Client: The binder, an antibody Fv, covers a largely helical face and the adjoining loops of a sulfurtransferase TusA family protein from an Armatimonadota bacterium.

Target: MTEIKADASLDCKGLLCPKPMVEMFKKMRGLIPGQILEVLSDDELAKKNIPDWCTKTGNEYLGFTEENKLLRFFVKKRA

Starting design: VH: DVQLQESGPSLVKPSQTLSLTCSVTGDSITNGLWSWIRKFPGNRLEYMGYVTDKGITAYNPSLKSRISITRDTSKNQYYLDLNSVTTEDTATYYCANEDFDYWGQGTLVTVSA VL: DIVLTQSPATLSVTPGNSVSLSCRASQSVDIALHWYQQKSHESPRLLIKFTSMSASGIPSRFSGSGSGTDFTLSINSVETEDFGMYFCQQVFEAPFTFGGGTKLEIK

Consultant: HC and LC mark the binder's heavy and light chains, each numbered sequentially; residues without a chain label are the target's. All structures and binding effects here come from evaluating modelled interfaces, not from measurement.

Client: The first trial is LC F50P, in CDR-L2, where the phenylalanine rests against V22 and F25.

Consultant: The predicted effect is negative. No reliable pose emerges; proline probably cannot cover that hydrophobic helix surface as a broad ring does.

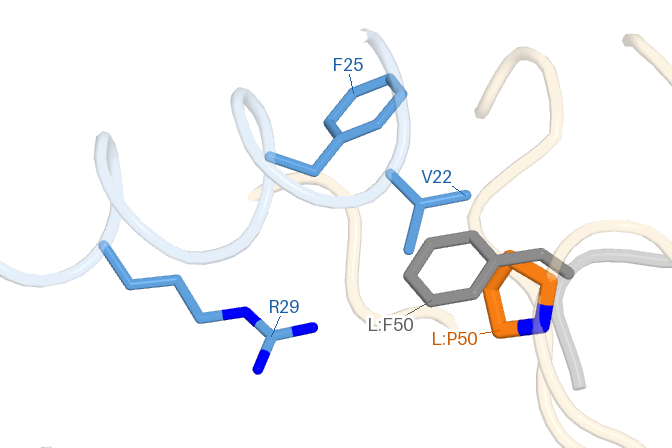
LC F50P near V22, F25 and R29, with the old side chain gray, the new one orange and target residues blue. In every panel, a dashed line is a polar contact in that particular model; the text counts only contacts that most of the models share.

Client: What about LC F92Y? That CDR-L3 ring lies against F25 and T57.

Consultant: It is less likely to bind, by the model. Its placement is uncertain, but the site may have little tolerance for an added hydroxyl.

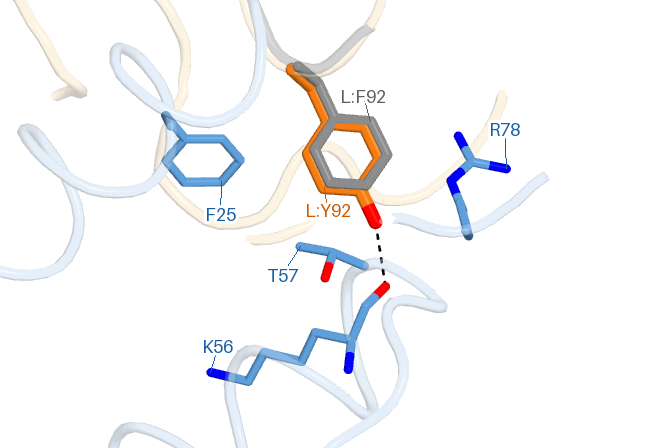
LC F92Y near F25, K56, T57 and R78.

Client: Take HC E98Q with LC F92V. HC E98, in CDR-H3, hydrogen-bonds to R29 through its backbone, while LC F92 meets F25 and T57.

Consultant: The pair is predicted to impair binding. With no dependable pose, the lost charge and the lost ring are both suspects.

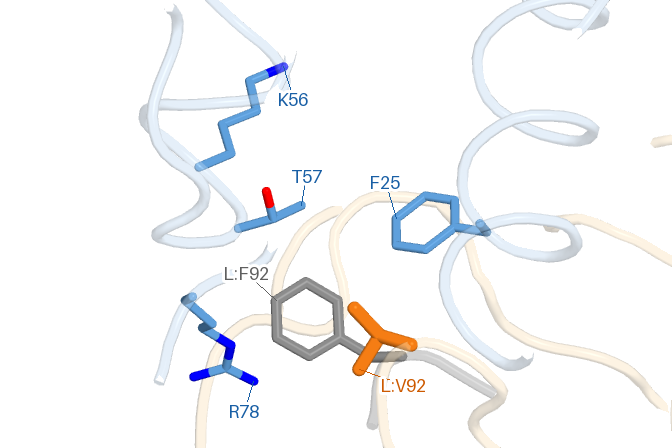
LC F92V overlaid on the parent pose, near F25, K56, T57 and R78.

Client: And LC V91P, where the CDR-L3 valine only grazes F25 and R29?

Consultant: That is expected to reduce affinity. The model cannot place it firmly; proline may distort the loop carrying LC F92.

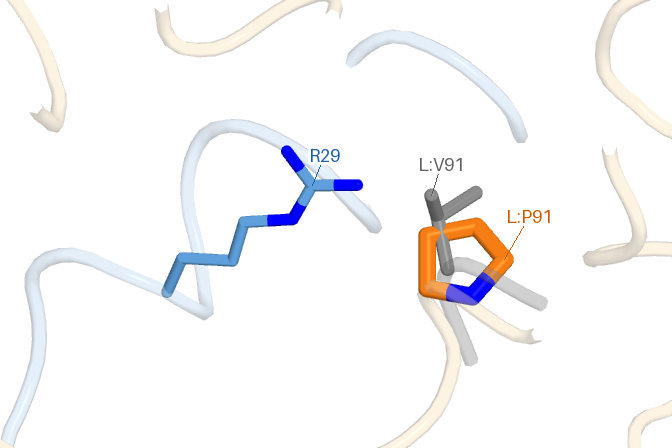
LC V91P near R29.

Client: Suppose HC E98D joins LC F92Y, changing the residue hydrogen-bonded to R29 and the ring on F25 and T57.

Consultant: This is far inferior by the score, with an unresolved pose. LC F92Y alone costs less, so the shorter acid probably adds harm despite keeping its charge.

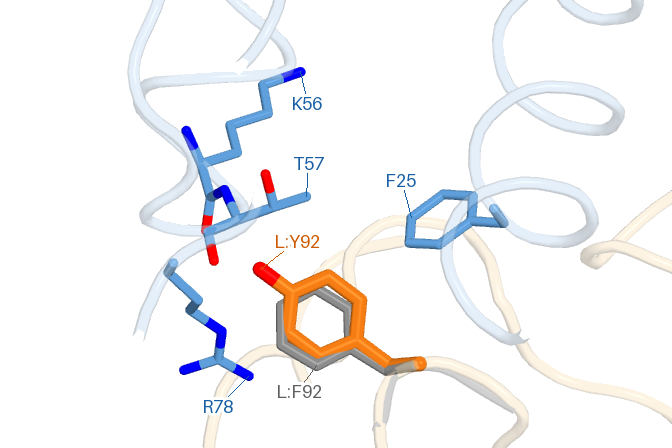
LC F92Y overlaid on the parent pose, near F25, K56, T57 and R78.

Client: HC D99 forms a salt bridge with K26, and LC E93 with R78. How does HC D99W/LC E93W fare?

Consultant: It is much less likely to bind, by the model. No trustworthy arrangement appears. Tryptophan cannot form either bridge, though the two costs cannot be separated.

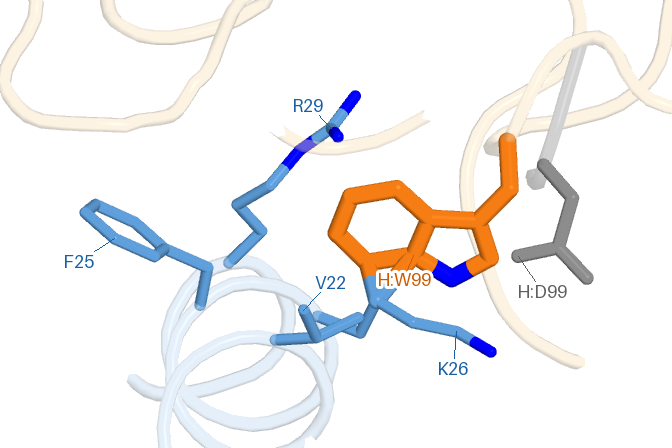
HC D99W near V22, F25, K26 and R29.

Client: What does LC F50K do in place of the ring on V22 and F25?

Consultant: The predicted effect is strongly negative. The pose is uncertain, but a positive charge seems ill suited to a greasy patch near K26 and R29.

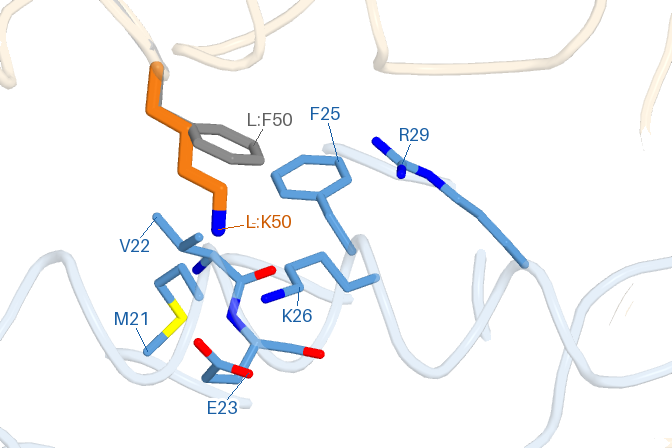
LC F50K overlaid on the parent pose, near M21, V22, E23, F25, K26 and R29.

Client: Consider HC L33I/LC F50I. The CDR-H1 leucine touches R29; the phenylalanine covers V22 and F25.

Consultant: Together they are expected to reduce affinity sharply, and no clear pose forms. Hydrophobicity alone may not suffice at LC 50, but neither replacement is isolated.

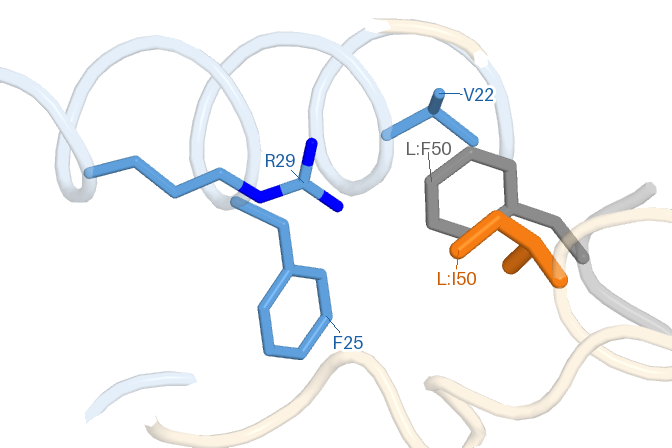
LC F50I near V22, F25 and R29.

Client: In CDR-L1, LC D30 touches F25 and forms a salt bridge with K56. What of LC D30Y?

Consultant: It is predicted to improve binding and becomes the parent sequence. Tyrosine lies against F25 and K56. Burying an aromatic neighbor and lysine's hydrocarbon stem plausibly outweighs the lost bridge.

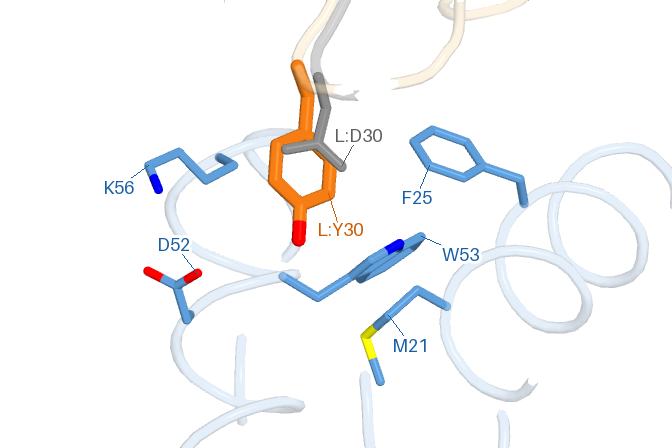
LC D30Y near M21, F25, D52, W53 and K56.

Client: On that parent, HC I56 in CDR-H2 touches G30, and LC F92 meets F25 and T57. What about HC I56V/LC F92T?

Consultant: The pair is inferior by the score. Valine only brushes G30, and threonine keeps F25 but loses T57. HC Y50 gains a hydrogen bond to the R29 backbone, which apparently cannot offset the thinner packing.

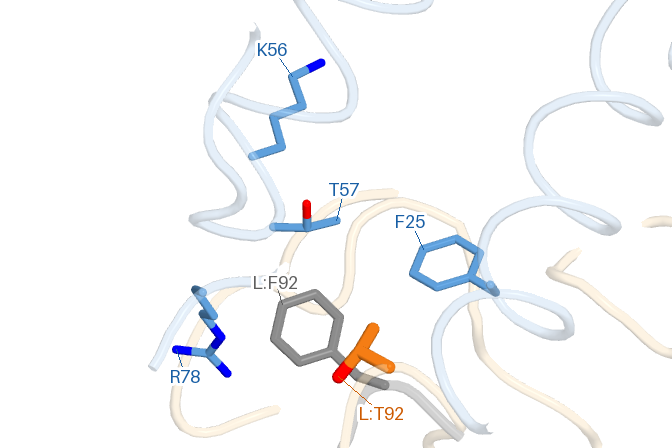
LC F92T near F25, K56, T57 and R78.

Client: How about LC F50W, enlarging the ring on V22 and F25?

Consultant: This is more likely to bind, by the model, and joins LC D30Y in the parent sequence. Tryptophan keeps the same partners and probably covers them more fully. The site appears to favor a broad aromatic face, which proline, lysine and isoleucine lack.

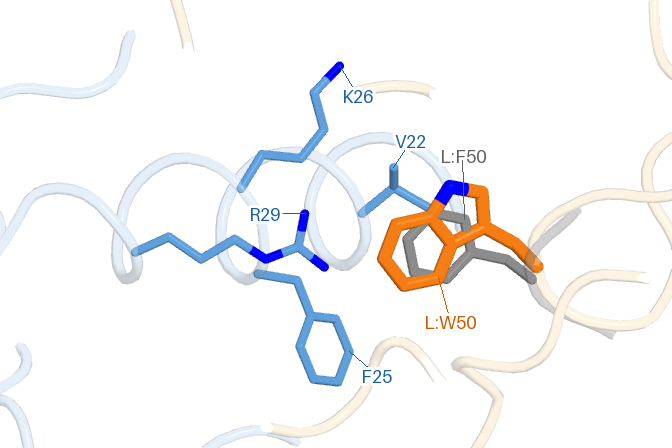
LC F50W near V22, F25, K26 and R29.

Client: And HC I56V alone, shortening the residue against G30?

Consultant: The predicted effect is about neutral, so the parent stays. Valine skims R29 and G30, suggesting a tolerant position. That points to LC F92T as the earlier pair's liability, although the parent has since changed.

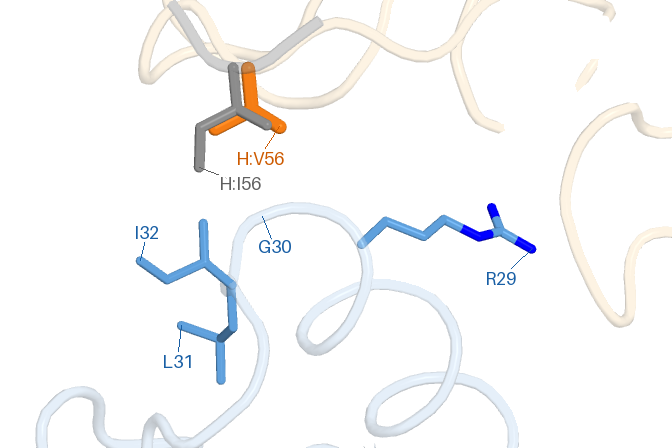
HC I56V near R29, G30, L31 and I32.

Client: What happens with LC E93I, replacing the salt-bridge partner of R78?

Consultant: It is expected to reduce affinity. Isoleucine finds no lasting contact. LC Y30 picks up W53, but the lost charge pair probably matters more.

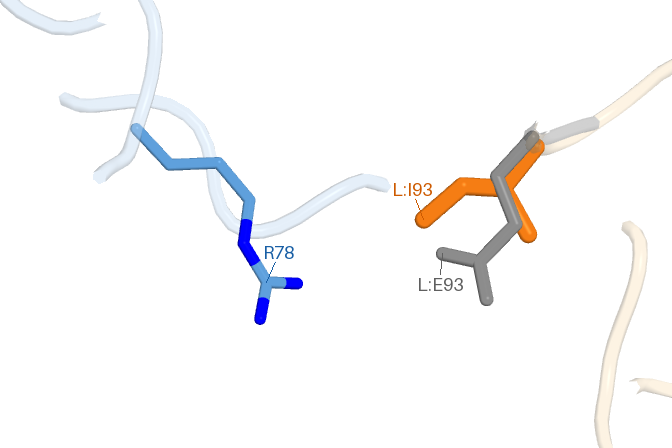
LC E93I near R78.

Client: How does LC F92Y do on the present parent, where phenylalanine still meets F25 and T57?

Consultant: It is predicted to impair binding severely. Tyrosine keeps both partners and hydrogen-bonds to the T57 backbone, while HC Y50 bonds to the R29 backbone and LC Y30 reaches W53. These contacts do not explain the loss; burying the hydroxyl might cost more than its bond returns.

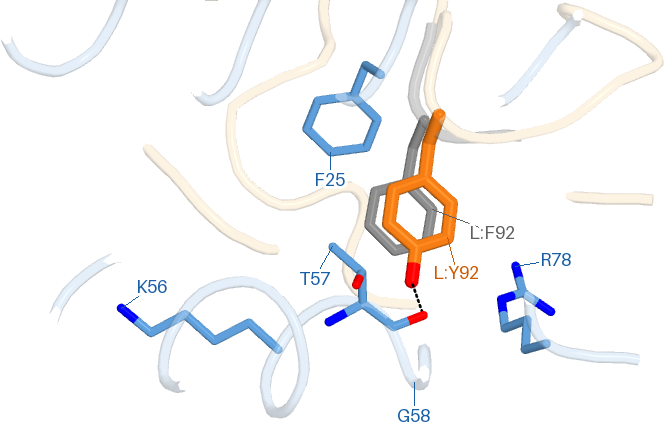
LC F92Y near F25, K56, T57, G58 and R78.

Client: And LC E93R, reversing the charge paired with R78?

Consultant: That is less likely to bind, by the model. Two positive groups now sit close together and probably repel. HC I56 shifts from G30 to I32, LC Y30 reaches W53 and LC W50 reaches K26, apparently without compensating.

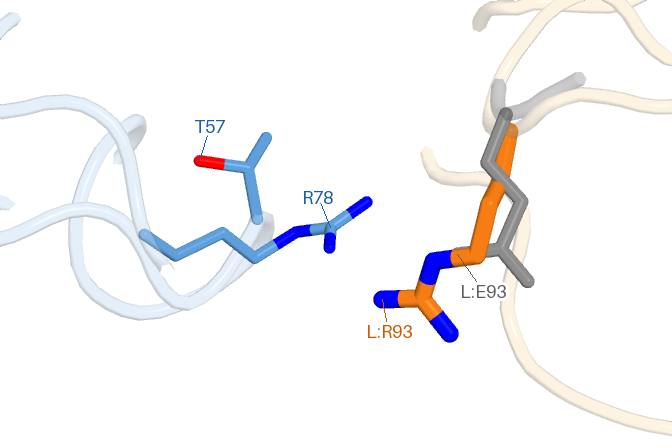
LC E93R near T57 and R78.

Client: What about LC F92W, a larger ring against F25 and T57?

Consultant: It is far inferior by the score. Tryptophan adds K56 to those partners and LC I31 meets P18, but LC A32 leaves F25 and HC I56 leaves G30. The bulk may displace the interface; with smaller and more polar residues also faring worse, phenylalanine seems a close fit.

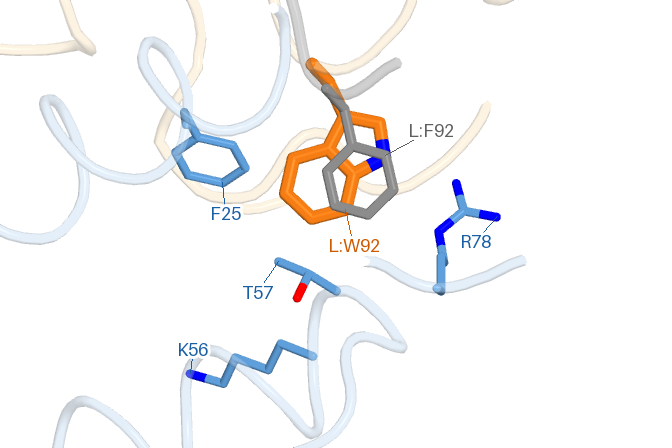
LC F92W near F25, K56, T57 and R78.

Client: Take HC L33I/T52S. The leucine rests on R29, which the CDR-H2 threonine just grazes.

Consultant: The predicted effect is positive, and both enter the parent sequence. Isoleucine holds R29, and serine lightly touches R29 and G30. HC Y50 now lies against R29 and hydrogen-bonds to its backbone, while HC I56 moves from G30 to L31. The heavy chain may settle more snugly around the arginine, though neither replacement can take sole credit.

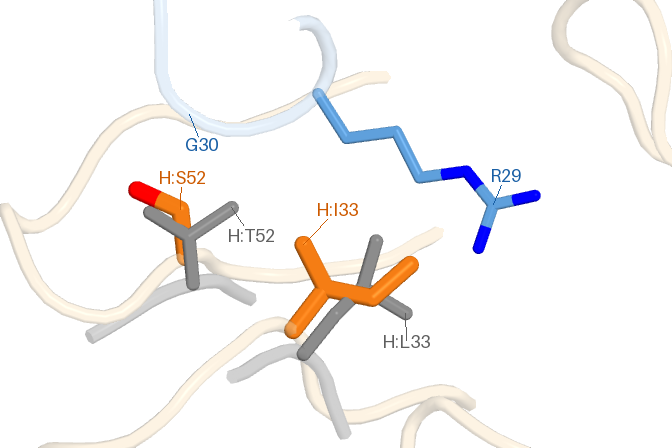
HC L33I/T52S near R29 and G30.

Client: And HC D99Q/LC F96T? The aspartate pairs with K26, and the CDR-L3 ring lies against R29.

Consultant: That is predicted to impair binding greatly, and the pose becomes unreliable. Losing the charge, the ring or both could be responsible.

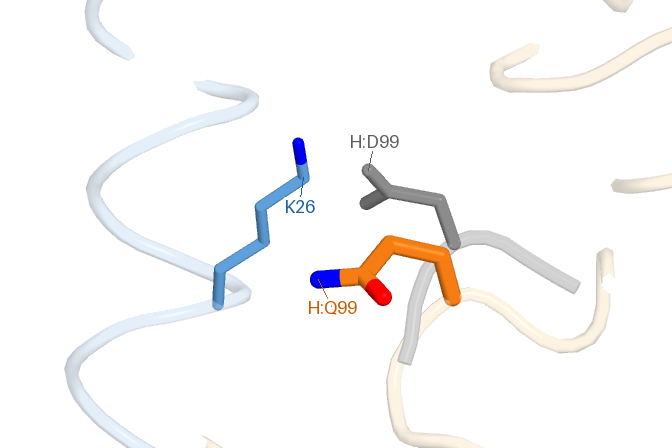
HC D99Q near K26.

Client: Which design is best overall?

Consultant: The one carrying HC L33I/T52S and LC D30Y/F50W. It is far superior to the start by the score, with a confidently modelled interface.

Its sequence: VH: DVQLQESGPSLVKPSQTLSLTCSVTGDSITNGIWSWIRKFPGNRLEYMGYVSDKGITAYNPSLKSRISITRDTSKNQYYLDLNSVTTEDTATYYCANEDFDYWGQGTLVTVSA VL: DIVLTQSPATLSVTPGNSVSLSCRASQSVYIALHWYQQKSHESPRLLIKWTSMSASGIPSRFSGSGSGTDFTLSINSVETEDFGMYFCQQVFEAPFTFGGGTKLEIK

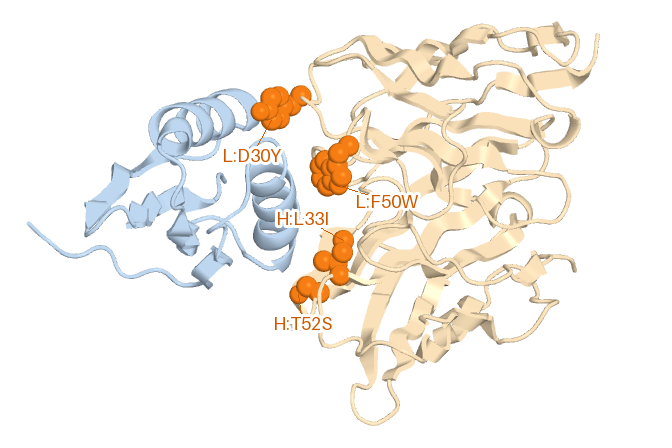
The whole final complex, with the target pale blue, the binder pale orange and side chains that differ from the start as orange spheres.

Client: What does this target want from a binder?

Consultant: The predictions favor aromatic rings around F25: tryptophan at LC 50, also covering V22; tyrosine at LC 30, also reaching W53 and K56; and phenylalanine specifically at LC 92, beside T57. They favor an acid at LC 93 facing R78.

The best model also surrounds R29 with HC I33, HC Y50 and LC F96, a salt bridge from HC E98 and a backbone hydrogen bond from LC V91, while HC D99 pairs with K26. Support for keeping the two CDR-H3 acids and LC F96 comes only from combined replacements. HC 56 tolerates either isoleucine or valine.

The predictions argue against nonaromatic residues at LC 50, proline at LC 91, resizing or adding a hydroxyl at LC 92, and hydrophobic or positive side chains at LC 93.